Antibody variants against an ABM domain-containing protein

The target, an ABM domain-containing protein from Pseudomonadota: MQKLSIIRFKPKPECFDEFVAGITAFNGSKHRIFHLMRSGDELHAIVIRNSEILTQDAADGVNWLDGQRHLLQEFDAINRHTIALSGDLIHSTIE

The starting antibody Fv (each chain numbered sequentially, with H: for heavy, L: for light and no prefix for the target): VH: QVQLVQSGAEVKKPGASVKVSCKASGYTFTDYAINWMRQAPGQGLEWMGWIDAKYRVTTYADKFQGRVTFTLDTSISTAYMELSRLRSDDTAVYYCAREEGKRENIIIDKWGQGTLVTVSS VL: DVVMTQSPLSLPVTLGQPASISCRSSQSLLNGYLINVLHWYLQKPGQSPQLLIYLASNRAWGVPDRFSGSGSGTDFTLKISRVEAEDVGVYYCMQNLHIPATFGQGTKLEIK

A model of the two together, with the target as the first chain:
């Protein structure tokens, strides 16, 4: 079963390009579907991955993110540096 | 070295209030939230709530709502918990603990030594 | 509130033998990042709790590798591959995803 995750980041304006380069490099070592979307001052990562590797893949991502938090703004007291939504991928069309 | 040092043991009568302090050192105080827990003699652990040191947002467990107040003095890196209208079943060891302020991996990693509050007539 | 159920509540173990503690939650502990927000604490006699395993499977700094955590969603396990005398105490699982945060009842590990 595949899971789809949408993870929102708010890089500091002066650090936006550095954060994009970092997340791109981190994901270049992974075998999963990965897209980045810029929406105003936010960066949204879209990740599709198999449920069999979820625990390790999530841990790897958080470990990497811990070294990058200095490039990010916090959303608020509850969310801090990221806002995420995940769910089951029930349909995908690639043409 | 991360440390949370709590104020000393207290003996109170029913109906009184108690204020426990929790002085933090060895880290940037505003980067972490403070959680408060208690443990009655011979019992398990009970979460009372938390306060975020940066935004000063509080959440209290429903059981304590209206009787507990969390405050901070960031100039001395100290958190406070005040519990009012004490009852004999409030006798417990009270703990502060720091919580990583990172939503993805919320971790309560360091605990204070505990403060015994005894409520007796 | 999320109910955390530990099993067993009393765990007498012979030195050098393995030990296993189960923790079950009444709701999934997977957050929006697909991370299990489940921690294990050891409270040694007369001490405050200390973090042992965080986020289901990660050993805290200084914790020996004979301790391991596993599980996902609602079912979690703490294992000690070879129990030592210093492992005596009460083990708690804790969820910190749902408000209020809640603990299991505790598992008292004793050397028999």
């Amino acid at each position: 079963m595949q899971k789809l995750s949408i993870i929102r980041f708010k890089p500091k304006p002066e650090c936006f390009d550095e954060f994009v380069a970092g997340i791109t490099a981190f994901n270049g070592s992974k075998h999963r579907i990965f897209h980045l979307m810029r929406s105003g001052d936010e960066l949204h990562a879209i990740v599709i991955r198999n449920s069999e590797i979820l625990t390790q893949d999530a841990a790897d991502g958080v470990n990497w993110l811990d070294g990058q938090r200095h490039l990010l703004q916090e959303f608020d007291a509850i969310n801090r540096h990221t806002i995420a939504l995940s769910g089951d991928l029930i349909h995908s069309t690639i043409e | 070295q991360v440390q949370l040092v709590q104020s000393g043991a207290e003996v109170k009568k029913p109906g009184a209030s108690v204020k426990v302090s929790c002085k933090a050192s060895g880290y940037t105080f505003t980067d972490y939230a403070i959680n408060w827990m208690r443990q009655a003699p011979g019992q398990g652990l009970e979460w009372m709530g938390w306060i975020d040191a940066k935004y000063r947002v509080t959440t209290y467990a429903d059981k304590f709502q209206g009787r507990v107040t969390f405050t901070l003095d960031t100039s001395i890196s100290t958190a406070y918990m005040e519990l009012s209208r004490l009852r004999s079943d409030d006798t417990a060891v009270y703990y502060c603990a720091r919580e990583e302020g990172k939503r993805e991996n919320i971790i309560i990693d360091k605990w204070g030594q505990g403060t015994l509050v005894t409520v007796s007539s | 509130d999320v109910v955390m159920t530990q099993s067993p509540l009393s765990l007498p173990v012979t030195l050098g033998q393995p030990a296993s503690i189960s923790c079950r939650s009444s709701q999934s502990l997977l957050n929006g990042y697909l991370i299990n927000v489940l921690h294990w604490y050891l409270q040694k006699p007369g001490q405050s709790p200390q973090l042992l395993i965080y986020l289901a499977s990660n050993r805290a700094w200084g914790v020996p590798d004979r301790f391991s955590g596993s599980g996902s969603g609602t079912d979690f396990t703490l294992k000690i591959s070879r129990v030592e005398a210093e492992d005596v105490g009460v083990y708690y699982c804790m969820q910190n995803l749902h408000i209020p945060a809640t603990f299991g009842q505790g598992t008292k590990l004793e050397i028999k």

Every structure and outcome here comes from comparing computed models, and none is measured.

1. Q: Is H:Tyr55Arg + H:Glu104Arg + L:Tyr33Phe predicted to raise, lower or preserve binding? A: To lower it, so the start remains the reference, our best design so far. There, H:Tyr55 hydrogen-bonds to Glu74, L:Tyr33 hydrogen-bonds to Thr82, and H:Glu104 forms a salt bridge with Arg69. The candidate cannot be placed reliably. Phenylalanine lacks tyrosine's hydroxyl, and H:Arg104 might repel Arg69, but we cannot single out one mutation.

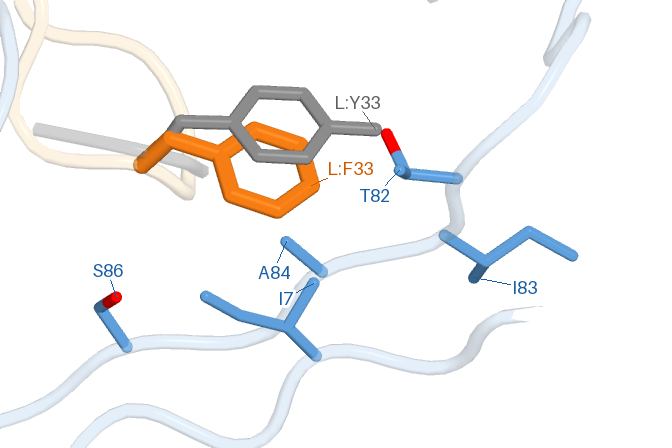
L:Tyr33Phe overlaid on the reference pose near target Thr82 and Ala84, with the old side chain gray, the new one orange and target residues blue. Dashes in these pictures mark polar contacts in a single prediction; the text follows the consensus of the predictions, so the two can differ.

2. Q: Is predicted binding preserved in the H:Asn105Tyr candidate? A: Yes, essentially, and the reference stays. The asparagine rests against Val62 on a target helix. Where the larger ring would sit is uncertain, and it brings no evident advantage.

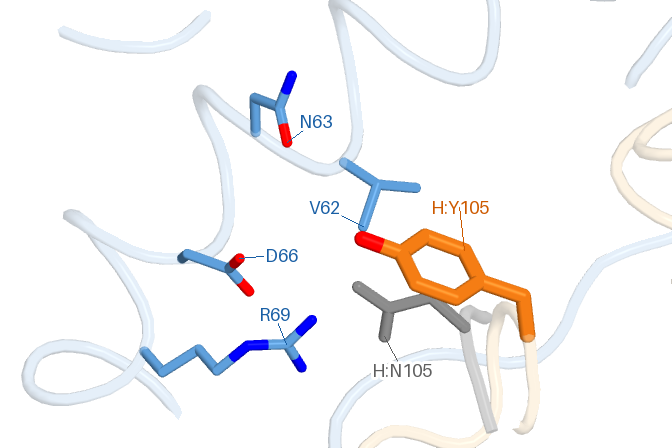
H:Asn105Tyr with target Val62, Asn63, Asp66 and Arg69.

3. Q: What is the computed consequence of H:Lys102Tyr + H:Arg103Gln + L:Leu34Met? A: Reduced binding. In the reference, H:Lys102 pairs with Asp66 while lying close to the like-charged Arg69, H:Arg103 touches Ile78 and Asn79, and L:Leu34 meets Lys3, Leu54 and Ser86. Removing two positive charges from CDR-H3 may hurt, though there is no dependable structure to confirm this.

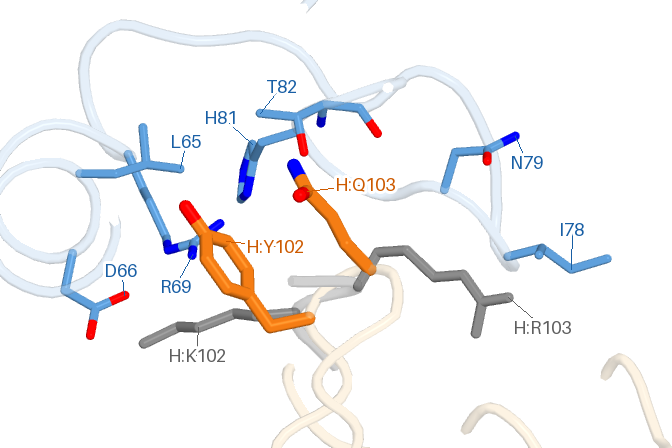
H:Lys102Tyr + H:Arg103Gln overlaid on the reference pose near target Asp66, Arg69, Ile78 and Asn79.

4. Q: Does H:Arg103His + L:Leu34Asp impair modelled binding? A: Yes, it does. Histidine is shorter than the arginine lying against Ile78 and Asn79, and aspartate introduces a charge where leucine touches the nonpolar Leu54. The new contacts are unresolved, so either mutation could be responsible.

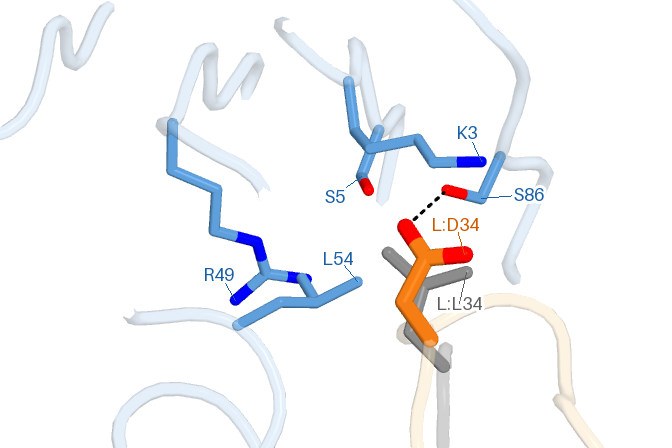
L:Leu34Asp with target Lys3, Leu54 and Ser86.

5. Q: Should L:Leu34Asp alone be considered a downgrade? A: No, it is predicted to be a lateral move, and the reference stands. Although the aspartate's placement is unclear, leucine's contacts appear dispensable. The previous loss therefore probably comes from H:Arg103His, alone or in combination.

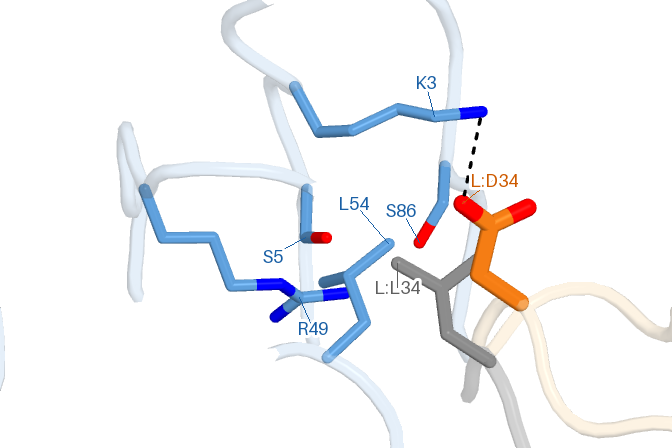
L:Leu34Asp with target Lys3, Arg49, Leu54 and Ser86.

6. Q: How would H:Gly101Tyr + H:Ile106Trp + L:Ile35Leu change engagement with the target? A: It greatly strengthens predicted engagement, and this candidate becomes the reference. H:Gly101 offers only a backbone hydrogen bond to Arg80, whereas tyrosine lies against Arg69 and Arg80 and bonds to the Asn79 backbone. H:Ile106 has no steady partner, whereas tryptophan meets Arg80 and bonds to the Ile78 backbone. Both rings plausibly suit this loop, offering flat faces to arginine and polar groups to exposed backbone. L:Leu35 keeps the contacts with Ala58 and Val62. Elsewhere, H:Trp50 gains contact with Ile78, H:Arg103 leaves it, and H:Lys102 loses its salt bridge. The credit belongs to the three mutations as a set.

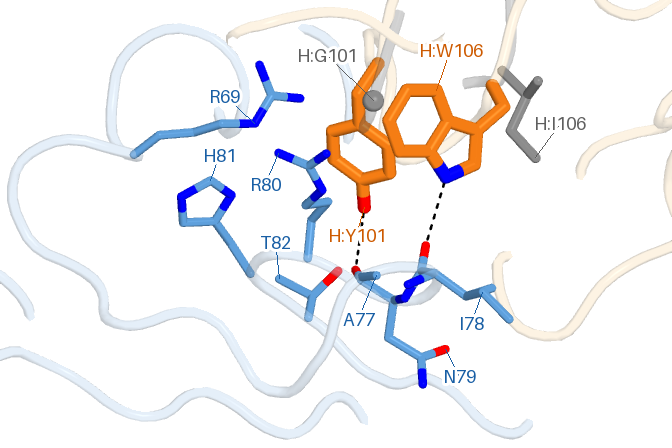
H:Gly101Tyr + H:Ile106Trp with target Arg69, Ile78, Asn79 and Arg80.

7. Q: Does L:Leu34Gly raise, lower or preserve computed binding? A: It raises it, and the mutation is carried forward. Leucine's contacts with Lys3, Leu54 and Ser86 give way to a backbone hydrogen bond with Thr55. L:Gly32 gains a backbone-to-backbone bond with Ser86, L:Leu35 reaches Ala59, and L:Tyr33 reaches Ile7 while losing its bond to the Thr82 backbone. Since aspartate brings no gain here, glycine's small size or flexibility may be what lets CDR-L1 settle against the target's strand.

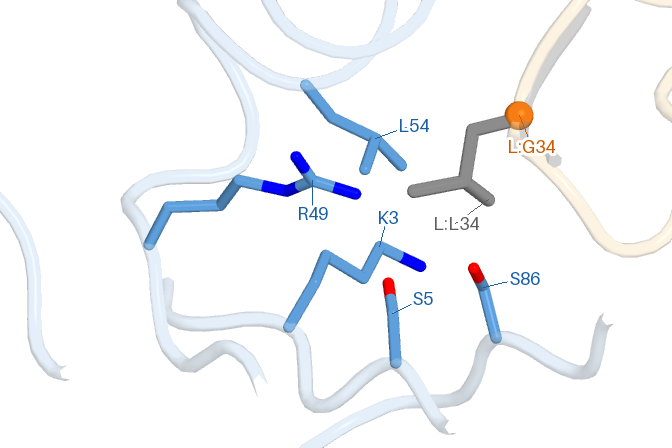
L:Leu34Gly with target Lys3, Leu54 and Ser86.

8. Q: Is binding expected to be preserved with L:Ala60Asp? A: Yes, essentially, and the mutation is not kept. Neither residue at this CDR-L2 position makes lasting contact with the target, which probably explains the indifference.

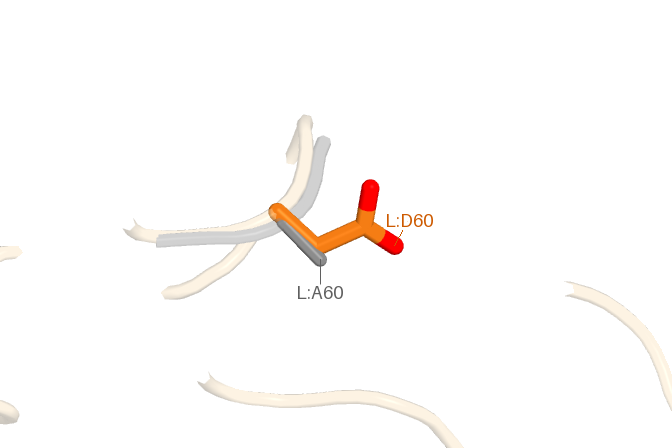
L:Ala60Asp, with no target residue near enough to draw.

9. Q: What does H:Val57Ile + H:Lys102Asn + H:Arg103Gln mean for predicted binding? A: A large reduction. H:Val57 touches Ala77, and H:Lys102 only grazes the target. H:Arg103, however, now lies along Val62 and Asn63, hydrogen-bonds to Asn63 and forms a salt bridge with Asp66. Neutral glutamine cannot keep that bridge, making it a plausible cause, but the mutations come together and the resulting pose is uncertain.

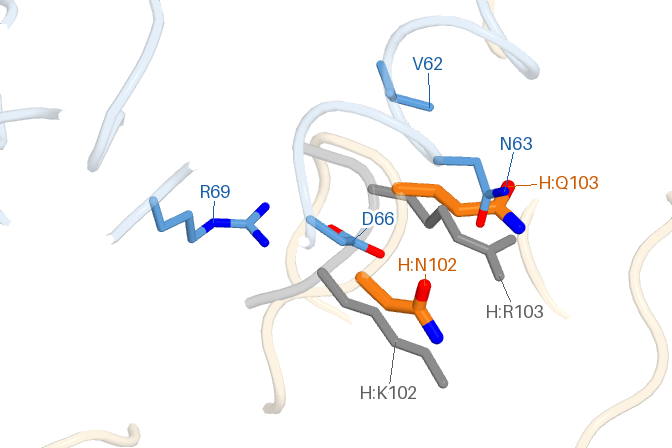
H:Lys102Asn + H:Arg103Gln overlaid on the reference pose near target Val62, Asn63 and Asp66.

10. Q: Does H:Lys102Thr + L:Tyr33Phe + L:Leu35Ile impair binding in the model? A: Yes, severely. In the reference, L:Tyr33 nestles among Ile7, Val62 and Ala84 and hydrogen-bonds to Thr82, while L:Leu35 covers Ala58, Ala59 and Val62. H:Lys102 makes little contact. Losing the hydroxyl or changing the branching beside the helix could spoil the fit, though no trustworthy pose settles the matter.

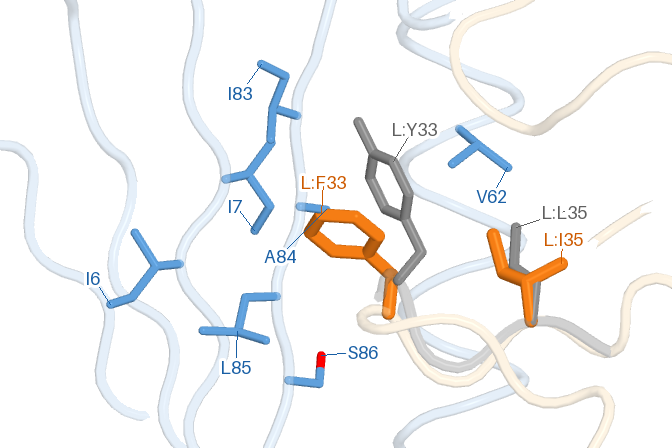
L:Tyr33Phe + L:Leu35Ile overlaid on the reference pose near target Ile7, Val62 and Ala84.

11. Q: Is H:Glu104Met a downgrade from the reference? A: No, it is computed to be about level, and glutamate stays. Methionine keeps the packing against Val62, Leu65 and Thr82 but gives up the Arg69 salt bridge and the Thr82 hydrogen bond. In exchange, it touches Arg69 and removes a negative charge beside Asp66, while the H:Tyr101 backbone gains a bond to Arg69. These effects may cancel.

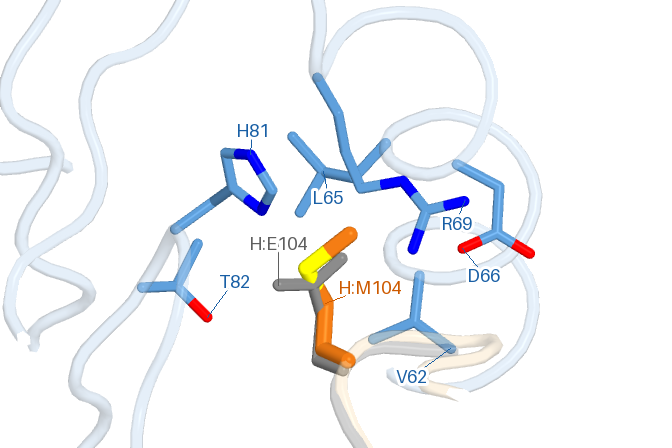
H:Glu104Met with target Val62, Leu65, Asp66, Arg69 and Thr82.

12. Q: How would H:Lys54Asn + H:Arg103Gly alter modelled engagement? A: It weakens it greatly. H:Lys54 forms a salt bridge with Glu74, whereas asparagine finds no steady partner. Glycine keeps H:Arg103's backbone bond to Asp66 but loses all its side-chain contacts with the helix. The bridge from H:Asp52 to Arg80 also disappears. Lost charge pairing is a likely cause, although we cannot divide it between the mutations.

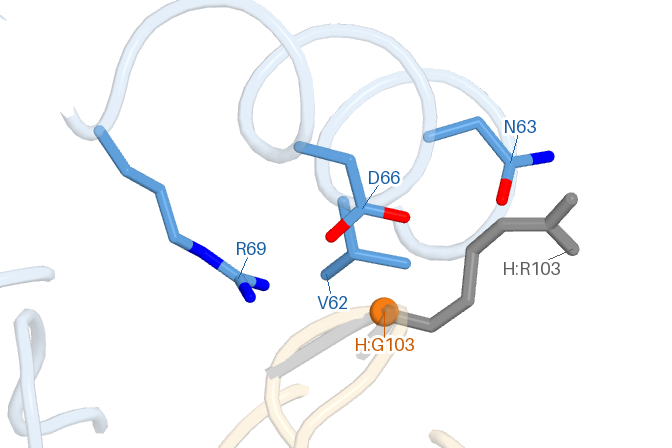
H:Arg103Gly with target Val62, Asn63 and Asp66.

13. Q: Is H:Trp106Val expected to raise, lower or preserve binding? A: To lower it sharply. Valine replaces neither the hydrogen bond to the Ile78 backbone nor the packing against Arg80. H:Tyr101 also loses its Arg69 contact and Asn79 bond, though H:Lys102 regains its bridge to Asp66. This single mutation shows that the tryptophan matters, perhaps both for gripping the target loop and for positioning H:Tyr101.

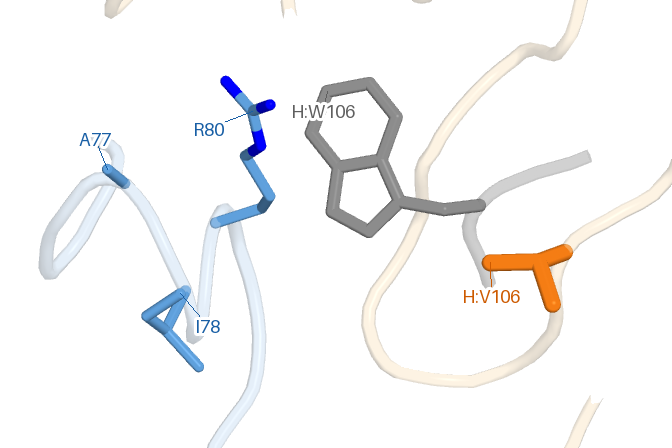
H:Trp106Val with target Ala77, Ile78 and Arg80.

14. Q: Is computed binding preserved with H:Tyr55Asn + H:Lys102Asn + L:Gly34Leu? A: No, it is much reduced. H:Tyr55 spans Glu74, Asp76, Ala77 and Arg80, a surface that asparagine is probably too small to cover. Restoring L:Leu34 reverses a favorable mutation, while H:Lys102 has little contact to lose. With no reliable pose, each mutation's share remains unknown.

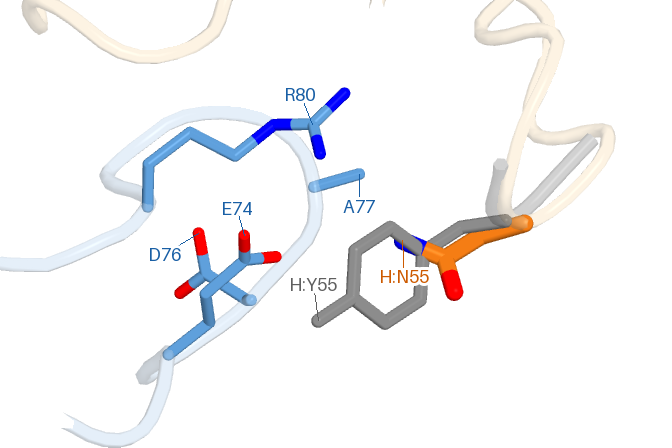
H:Tyr55Asn overlaid on the reference pose near target Glu74, Asp76, Ala77 and Arg80.

15. Q: What is the predicted effect of H:Tyr55Pro + H:Val57Ile + H:Arg103Tyr? A: Greatly reduced binding. Proline retains only the Ala77 contact, and H:Ile57 scarcely reaches that same residue. H:Tyr103 still lies along the helix, but without the Asp66 salt bridge or Asn63 hydrogen bond. H:Asp52 and H:Lys54 lose their salt bridges too, suggesting a wider disturbance of CDR-H2.

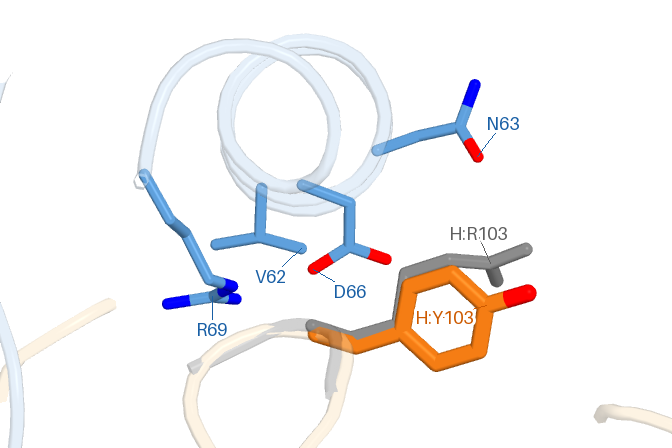
H:Arg103Tyr with target Val62, Asn63 and Asp66.

16. Q: Does H:Tyr32Asp + L:Asn36Ser impair predicted binding? A: No, it improves it, and both mutations join the reference. H:Tyr32 has no stable target contact, L:Asn36 merely brushes Thr55, and neither replacement touches the target consistently. The H:Asp31 backbone gains a hydrogen bond to Arg80, while L:Gly34 loses its bond to Thr55 and H:Tyr101 its packing against Asn79. These contacts do not clearly explain the gain.

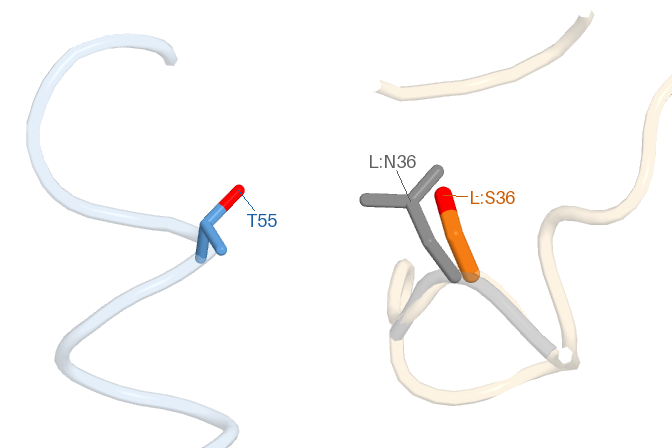
L:Asn36Ser with target Thr55.

17. Q: Should we count H:Asp52Trp + H:Lys54Asn + H:Tyr101Asn as a downgrade? A: Yes, a large one by prediction. The mutations remove the charges that pair with Arg80 and Glu74, along with the ring lying against Arg69 and Arg80. Any of these losses could matter, and the candidate's own contacts cannot be assigned with confidence.

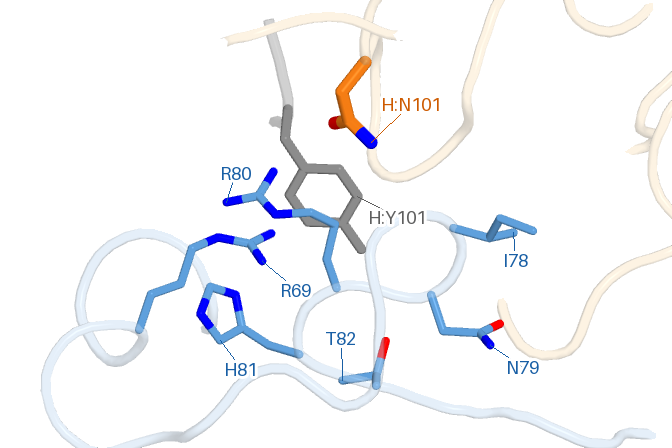
H:Tyr101Asn with target Arg69, Asn79 and Arg80.

The best design overall is candidate 16, predicted to bind far better than the start. It carries H:Tyr32Asp + H:Gly101Tyr + H:Ile106Trp + L:Leu34Gly + L:Ile35Leu + L:Asn36Ser.

Its sequence: VH: QVQLVQSGAEVKKPGASVKVSCKASGYTFTDDAINWMRQAPGQGLEWMGWIDAKYRVTTYADKFQGRVTFTLDTSISTAYMELSRLRSDDTAVYYCAREEYKRENWIIDKWGQGTLVTVSS VL: DVVMTQSPLSLPVTLGQPASISCRSSQSLLNGYGLSVLHWYLQKPGQSPQLLIYLASNRAWGVPDRFSGSGSGTDFTLKISRVEAEDVGVYYCMQNLHIPATFGQGTKLEIK

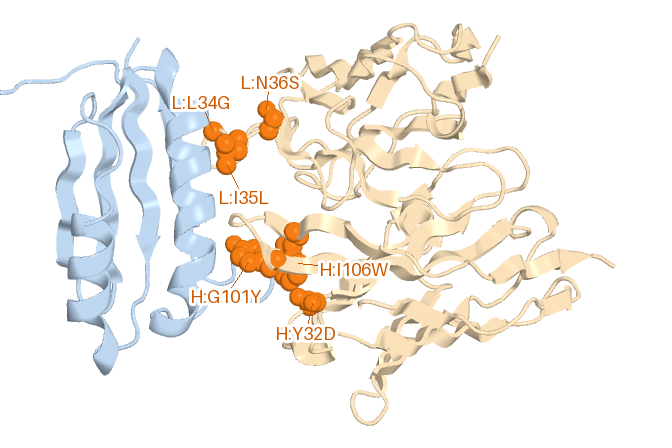
The whole final complex, with the target pale blue, the binder pale orange and side chains that differ from the start as orange spheres.

What, then, does this target want from a binder? Along its loop from Glu74 to Thr82, the predictions favor aromatic side chains that can also hydrogen-bond: H:Trp106 most clearly, with H:Tyr101 and H:Tyr55 supported by grouped mutations. Grouped mutations also point to complementary charges, with H:Asp52 facing Arg80, H:Lys54 facing Glu74 and H:Arg103 facing Asp66 on the helix. At H:104, between opposite target charges, glutamate and methionine serve about equally.

In the light chain, the favored arrangement has glycine at L:34, flanked by L:Tyr33 bonding to Thr82 and L:Leu35 against the helix, although only the glycine is tested alone. H:Asp32 and L:Ser36 help as a pair, apparently indirectly. The predictions argue against shrinking the interface aromatics, against combinations that remove the L:Tyr33 hydroxyl, and against those that strip the charges from H:52, H:54 or H:103.